# Mutations in a minibinder against a CHAP domain protein

The binder covers a surface of the CHAP domain protein where a helix, several strands and their neighbouring loops meet. Aromatic and aliphatic side chains make up much of this patch, alongside a few charged ones. The binder is a helical miniprotein of 85 residues.

Target sequence: MPSGSNMVKYNTAYYGKAVSGKAFAWCLVFVWWVFREAGFNLYKTASCTAFVNRYRAFSPGQIVTGDYKPGDIVFFDFSGKRKKTEHCGIVTAVDGGSVLTVEGNTGTGNDANGGAVMRRTRRVGLVTCAIRPGYPD

Starting binder sequence: MSERERERRAQRRFLRLLGAIKRNGPESLPPGVLRVLKVIYKIELESVEEEHRRRPSAETAVDIASLKIILRVIEELQEENRRAR

Structure prediction before any mutation:
Amino acid sequence: MPSGSNMVKYNTAYYGKAVSGKAFAWCLVFVWWVFREAGFNLYKTASCTAFVNRYRAFSPGQIVTGDYKPGDIVFFDFSGKRKKTEHCGIVTAVDGGSVLTVEGNTGTGNDANGGAVMRRTRRVGLVTCAIRPGYPD
Amino acid sequence: MSERERERRAQRRFLRLLGAIKRNGPESLPPGVLRVLKVIYKIELESVEEEHRRRPSAETAVDIASLKIILRVIEELQEENRRAR
């Protein structure tokens, strides 16, 4: 069972073998997996901060800080200061001052290490930035 | 929370999702986004179907029906995009 083990199929696909442990946080691994299944190759990293920094360095025009849209990859700072990139999800809809997302490694009562794939409603004030993929083709 | 309240909550979730898809329409949902959303909703459908098998409820029954409709709408939008080319 171990919901805190991070032993999930998304990590298995990402690492090429079953892995377990605290080192294997998977919110962005889940995003990578979804995009790969949809036919898109995102920059492969498990680190939210490394992912965003890659776009800052090489594709800053794909970084958005408001007017989020379905398909955006949003990065959260749960303190609300919008400086960190602690967790992420994929926007499925926007509803007033909130983004509706699907997220990996979340859960009821645990924003960023809950061990589940879940739909969440997140206030836009928690979003540090998003990456808007180019969606080639 | 009562079973009736859980069922109404599931209906509100469905209406919110359906409205978001329809309000955005084909003009605001590029084909690549539709492909990503389809994967997402298939994952969610599988998850809710597993929960329903383990613990049947009116809430999960509404969620399953809702996700199937959402996937059908996405498939219809994808077909419309193909014809428009």

All structures and effects here are computed predictions, with no binding measurements behind them. Each variant is compared with the parent, the best design up to that point. Mutations are always in the binder, and target residues are identified as such.

## Val33→Ser and Leu37→Gln

In binder helix 2, Val33 rests against target Pro70, Gly71 and Tyr135, and Leu37 against target Thr92. With both made polar, predicted binding is reduced. Ser33 keeps only target Tyr135, while Gln37 hydrogen-bonds to the backbone of target Val91. That bond probably cannot repay the lost nonpolar packing.

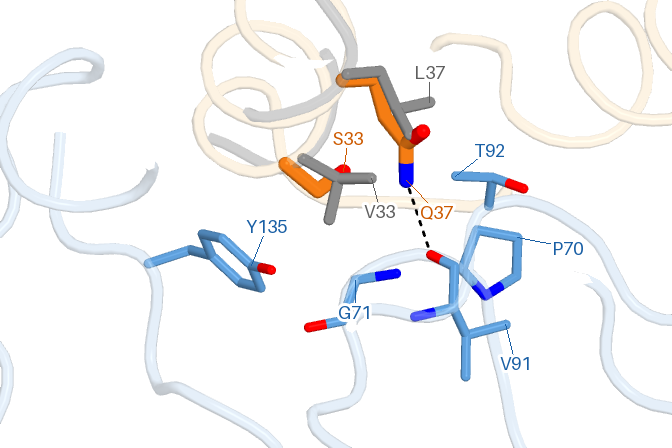
Val33→Ser and Leu37→Gln near target Pro70, Val91, Thr92 and Tyr135, with old side chains gray, new ones orange and target residues blue. In every panel, a dashed line is a polar contact in that particular model; a bond that most other predictions lack is treated as absent in the text.

## Tyr41→Phe

Tyr41, in helix 2, only grazes target Thr92 and Arg119. Removing its hydroxyl leaves predicted binding unchanged. Phe41 settles against target Thr92, but this contact appears to add little, and the parent keeps tyrosine.

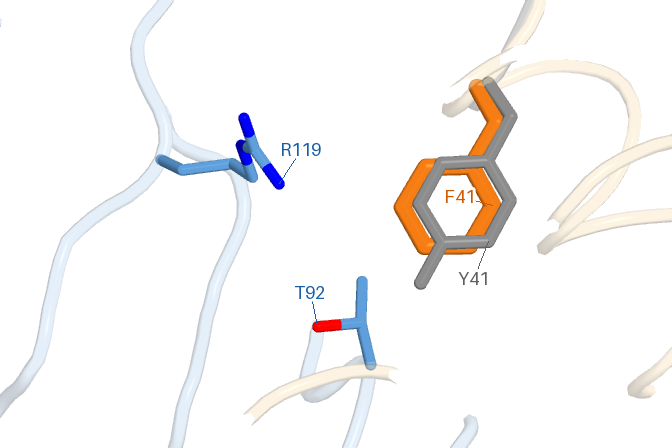
Tyr41→Phe beside target Thr92 and Arg119.

## Val33→Ile and Tyr41→Phe

Here the same substitution at the lightly engaged Tyr41 accompanies enlargement of Val33, which touches target Pro70, Gly71 and Tyr135. The modelled interface deteriorates. Phe41 again meets target Thr92, while Ile33 loses target Gly71. Since Phe41 alone is neutral, isoleucine is the likely cause, perhaps fitting this spot less closely than valine.

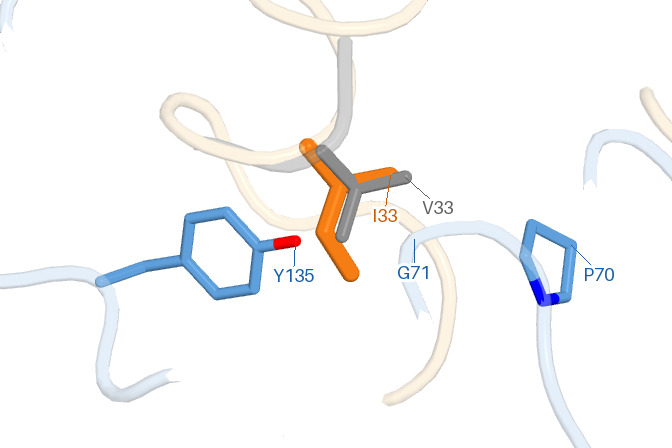
Val33→Ile among target Pro70, Gly71 and Tyr135.

## Arg35→Asn and Glu44→Asp

In helix 2, Arg35 hydrogen-bonds to the backbone of target Ala38 and lies against target Phe40, while Glu44 forms a salt bridge with target Arg119. Shortening both is predicted to diminish binding. Asp44 keeps the bridge and binder Asp63 adds another, but Asn35 scarcely reaches target Ala38. Lost reach may matter, though neither mutation is tested alone.

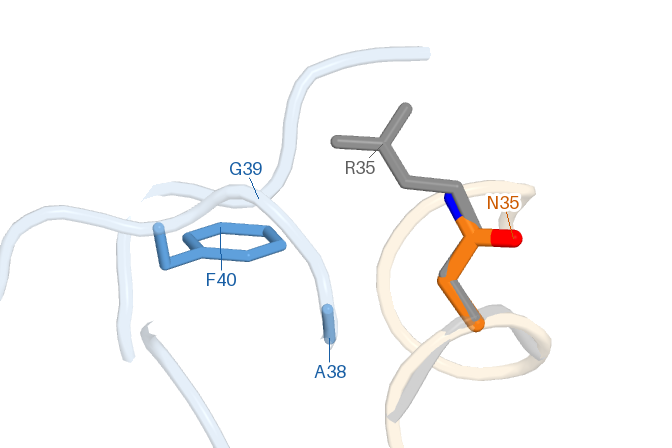
Arg35→Asn near target Ala38, Gly39 and Phe40.

## Tyr41→Asp

A short acidic side chain replaces the ring that brushes target Thr92 and Arg119. The modelled interaction is about as strong as before. Asp41 makes no lasting contact with the target, which suggests that this position contributes little in this parent.

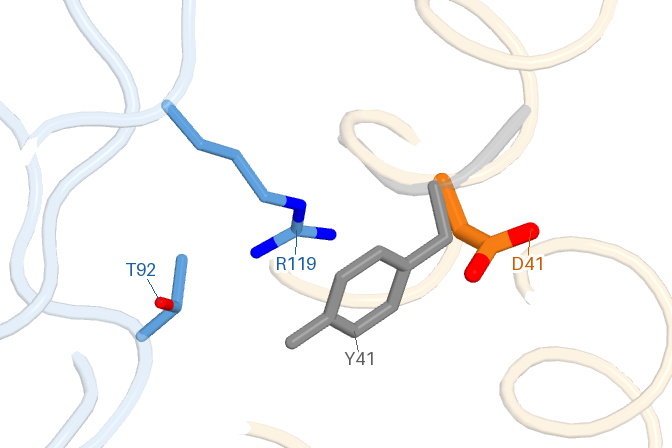
Tyr41→Asp with target Thr92 and Arg119.

## Arg35→Trp and Glu44→Tyr

Aromatic residues replace Arg35, which contacts target Ala38 and Phe40, and Glu44, the partner of target Arg119. Predicted binding is unchanged. Trp35 only skims target Ala38, and Tyr44 lies against target Arg119 without a salt bridge. A loss at one site may offset a gain at the other, or both changes may be minor.

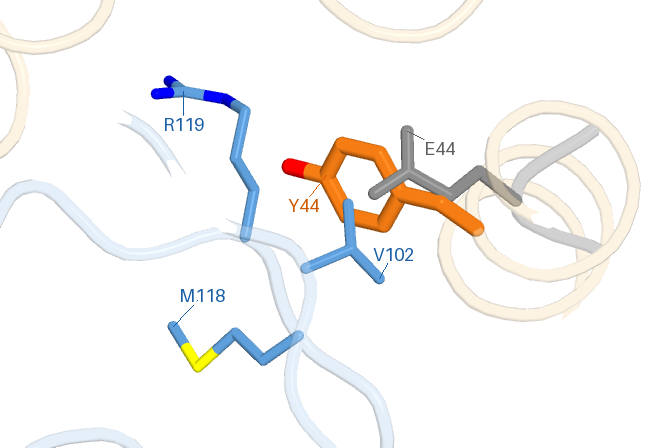
Glu44→Tyr near target Val102, Met118 and Arg119.

## Lys22→Arg and Tyr41→Phe

Lys22, in helix 1, has no stable target contact, and Tyr41 has only a marginal one with target Thr92 and Arg119. The modelled interface neither improves nor deteriorates. Arg22 also stays unengaged, and Phe41 touches target Thr92, consistent with its neutral effect alone. The starting design remains the parent.

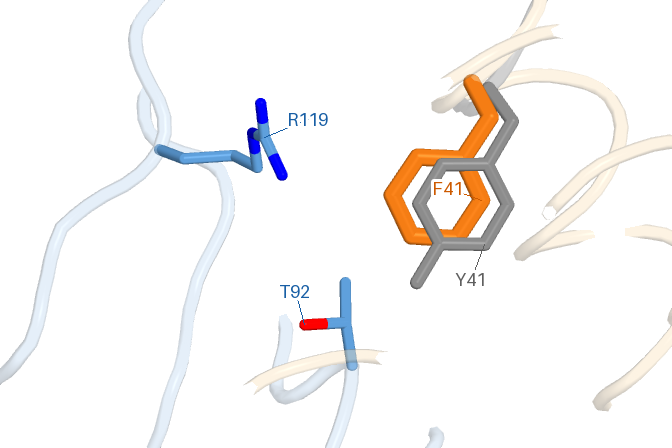
Tyr41→Phe next to target Thr92 and Arg119.

## Ala20→Ile and Val39→Met

Ala20, in helix 1, lies just within reach of target Ala93. Val39, in helix 2, sits on the target helix at Val34, Glu37 and Ala38. When both are enlarged, the modelled interaction gets weaker. Ile20 presses against target Ala93, but Met39 loses target Ala38 and binder Ile40 loses target Val34. The long methionine may disturb the fit between the helices, although Ile20 could also contribute.

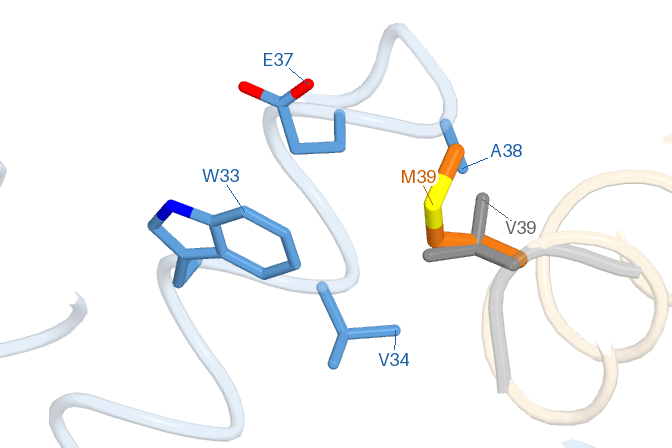
Val39→Met against target Trp33, Val34, Glu37 and Ala38.

## Glu44→Leu

This mutation replaces the glutamate that pairs with target Arg119 by a nonpolar residue of similar size. Predicted binding is improved, and the variant becomes the parent. Leu44 packs against target Arg119, as does binder Arg13, while Asp63 in binder helix 3 supplies the salt bridge. Binder Arg23 also hydrogen-bonds to the backbone of target Val94. Leucine plausibly covers the hydrocarbon part of the arginine without the cost of stripping water from a carboxylate.

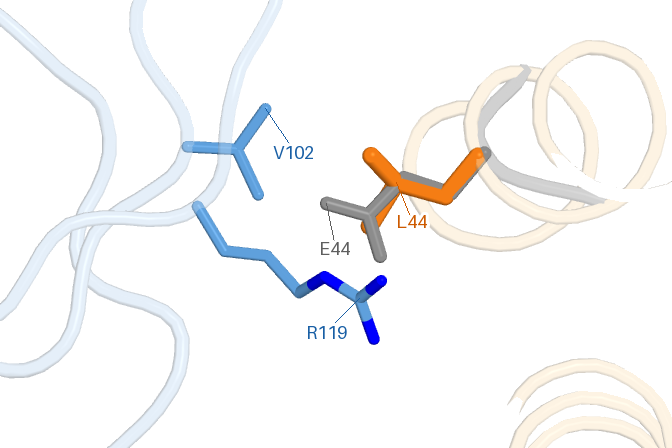
Glu44→Leu beside target Val102 and Arg119.

## Leu29→Ala and Val39→Leu

Leu29, in the loop before helix 2, touches target Pro70, and Val39 contacts target Val34, Glu37 and Ala38. The modelled interface deteriorates sharply. Ala29 no longer holds the target, Leu39 loses target Ala38, and binder Val33 loses target Gly71. Loosening two separate patches at once could explain the size of the drop.

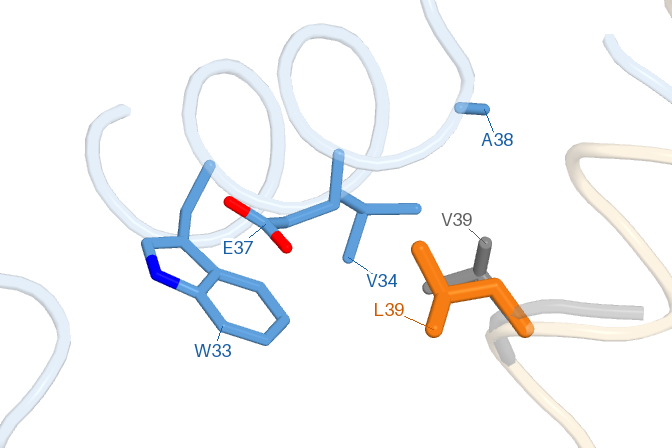
Val39→Leu facing target Trp33, Val34, Glu37 and Ala38.

## Arg13→Trp and Leu17→Ile

In helix 1, Arg13 lies against target Arg119, bringing like charges together. Leu17 in this parent only brushes target Thr92, Ala93 and Leu100. The pair of mutations is predicted to boost binding and is carried forward. Trp13 rests on target Arg119, which binder Leu44 leaves, and Ile17 meets target Leu100. Relief of charge repulsion and closer packing on the strands are both plausible, but their shares cannot be separated.

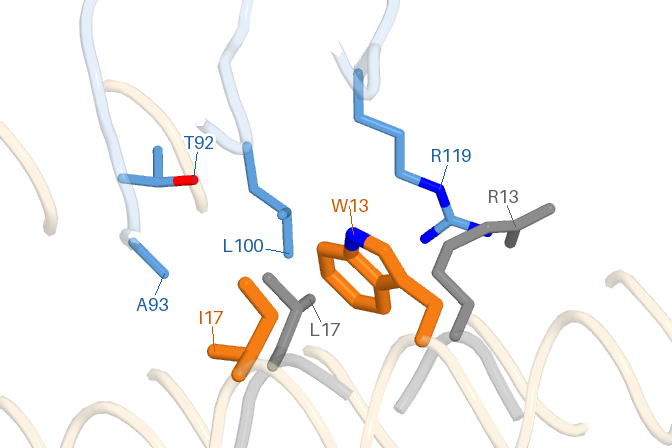
Arg13→Trp and Leu17→Ile over target Thr92, Ala93, Leu100 and Arg119.

## Ile17→Leu and Leu44→Glu

Ile17 and Leu44, now touching target Leu100 and Val102 respectively, return to their starting identities. Predicted binding is reduced. Leu17 shifts to target Thr92, and Glu44 restores its salt bridge with target Arg119. The ion pair seems a poor substitute for nonpolar contact, in line with the result for Glu44→Leu alone.

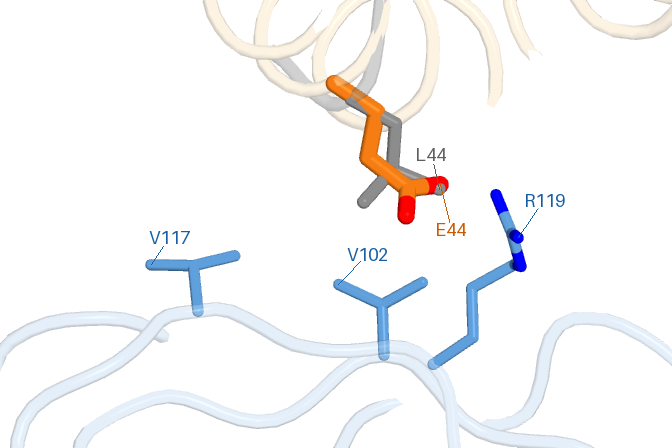
Leu44→Glu near target Val102, Val117 and Arg119.

## Ile17→Lys and Asp63→Glu

Ile17 leans on target Leu100, and Asp63 pairs with target Arg119. With these mutations the modelled interaction gets weaker. Glu63 preserves the salt bridge, but Lys17 finds no steady partner, and binder Arg16 loses target Asp95 and Leu100. A charge placed at a nonpolar contact probably unsettles this stretch of helix 1, though an effect of Glu63 is not excluded.

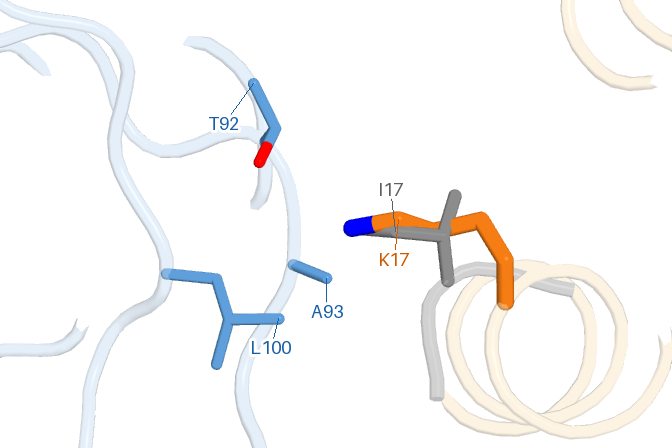
Ile17→Lys near target Thr92, Ala93 and Leu100.

## Leu29→Tyr

An aromatic ring replaces the loop leucine that contacts target Pro70. Predicted binding stays about the same, so the parent is retained. Tyr29 covers the same proline, suggesting that either large side chain serves. Binder Trp13 gains contact with target Leu100 and hydrogen bonds to target Thr121 and the Arg120 backbone, without evident benefit.

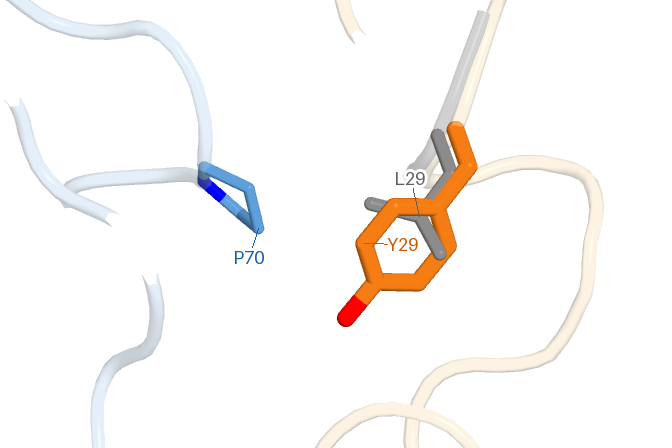
Leu29→Tyr beside target Pro70.

## Leu37→Phe and Val39→Ala

Leu37, on target Thr92, grows, while Val39, on target Val34, Glu37 and Ala38, shrinks. Together they are predicted to diminish binding. Phe37 spreads across target Pro70, Val91 and Thr92, but binder Val33 loses that proline and binder Ile40 that threonine. Ala39 hardly reaches the target helix. The ring may displace its neighbours while alanine leaves a gap.

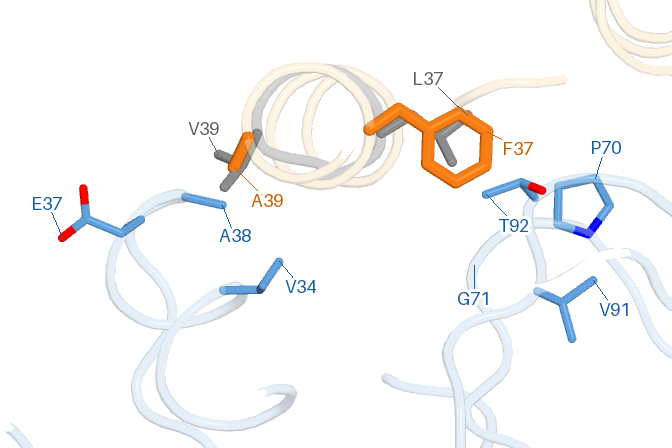
Leu37→Phe and Val39→Ala with target Val34, Glu37, Ala38, Pro70, Val91 and Thr92.

## Trp13→Tyr and Arg16→Tyr

Trp13 lies on target Arg119, while Arg16 forms a salt bridge with target Asp95 and touches target Leu100. With tyrosine at both positions, the modelled interface deteriorates. Tyr13 contacts target Leu100 and Arg119, and Tyr16 target Ala93 and Asp95. Both rings find packing, so the missing salt bridge is a reasonable, though unisolated, explanation.

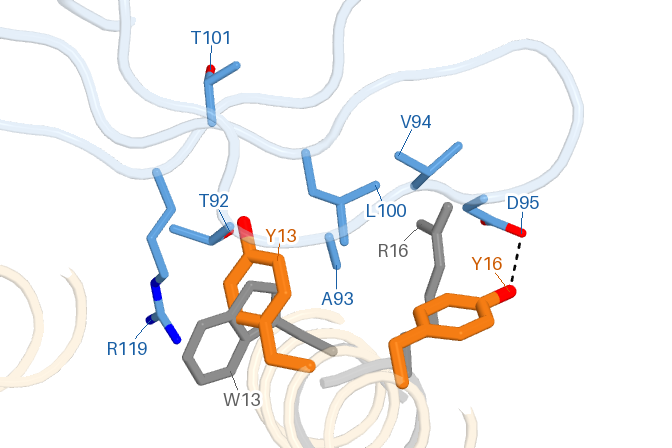
Trp13→Tyr and Arg16→Tyr near target Ala93, Asp95, Leu100 and Arg119, with the old binder laid onto the new pose.

## Ile43→Tyr

Ile43, in helix 2, sits against the rings of target Phe30 and Trp33. Tyrosine leaves predicted binding unchanged and is not kept. Tyr43 instead contacts target Tyr10 and Val117, hydrogen-bonding to the former, while binder Leu44 moves from target Val102 to Arg119. The exchange appears roughly even.

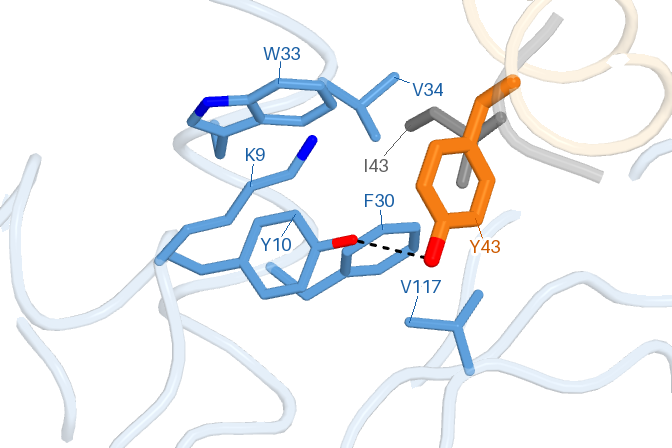
Ile43→Tyr among target Tyr10, Phe30, Trp33 and Val117.

## Ala20→Arg and Arg35→Thr

Ala20 now rests on target Ala93, and Arg35 engages target Phe40 and the Ala38 backbone. Predicted binding is reduced in this variant. Arg20 trades its packing for a hydrogen bond to the backbone of target Val94. Thr35 touches target Ala38 but lacks the hydrogen bond and the contact with target Phe40. Either exchange could be responsible.

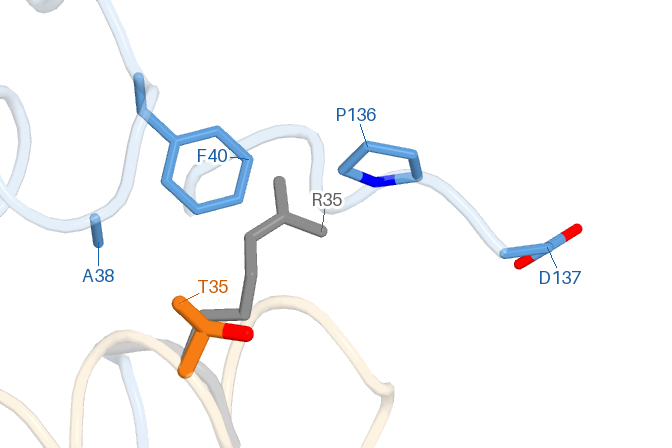
Arg35→Thr near target Ala38, Phe40, Pro136 and Asp137.

## Leu29→Tyr and Ile43→Ala

Leu29 contacts target Pro70, and Ile43 contacts target Phe30 and Trp33. With the first enlarged and the second trimmed, the modelled interface improves, and both mutations are kept. Tyr29 stays on the proline, Ala43 retains only target Phe30, and binder Arg16 gains a hydrogen bond to the backbone of target Asp95. Because Tyr29 alone is neutral in the same parent, the gain likely depends on Ala43. A smaller residue may let the binder settle more comfortably, but the local contacts do not explain the result.

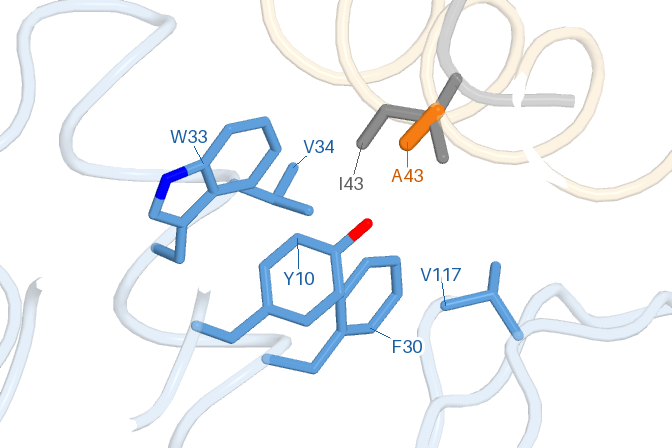
Ile43→Ala with target Tyr10, Phe30, Trp33, Val34 and Val117.

## The resulting design

The best design of the series carries Arg13→Trp, Leu17→Ile, Leu29→Tyr, Ile43→Ala and Glu44→Leu. Its predicted binding is greatly improved over the start, and its interface is modelled with confidence.

Final binder sequence: MSERERERRAQRWFLRILGAIKRNGPESYPPGVLRVLKVIYKALLESVEEEHRRRPSAETAVDIASLKIILRVIEELQEENRRAR

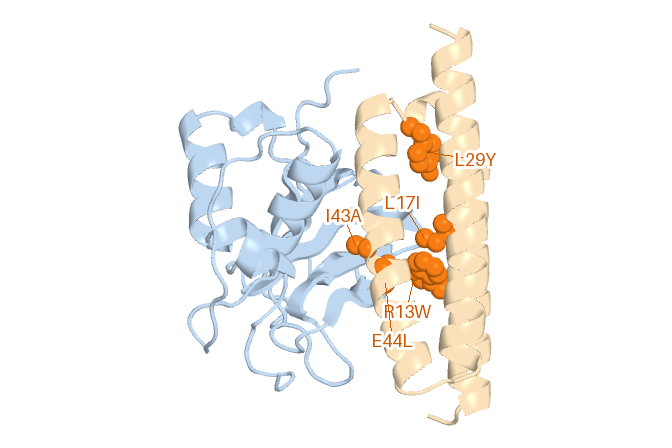
The whole final complex, with the target pale blue, the binder pale orange and side chains that differ from the start as orange spheres.

## What this target wants from a binder

The predictions favor a closely fitted nonpolar face on binder helix 2. Val33 meets target Pro70 and Tyr135, Leu37 meets target Thr92, and Val39 lies on the target helix. Binder Val36 and Ile40, never mutated here, span that helix and target Ile90. Alanine suits binder position 43, and leucine at 44 covers target Val102, Val117 and Met118. In the binder loop, either leucine or tyrosine at 29 can cover target Pro70.

Along the target strands, the favored binder combination is Trp13, Arg16 and Ile17, all touching target Leu100. Charges are best matched: binder Arg16 and Arg23 pair with target Asp95, and binder Glu59 and Asp63 with target Arg119. Binder position 41 appears tolerant.

The predictions disfavor glutamate at binder position 44, despite its salt bridge. Paired mutations also argue, less directly, against positive charge at 13 or 17, polar residues at 33 and 37, bulk at 20, alanine at 29, short polar residues at 35 and loss of Arg16. Every variant that replaces Val33 or Val39 has weaker predicted binding, so compact valine is the favored choice at both.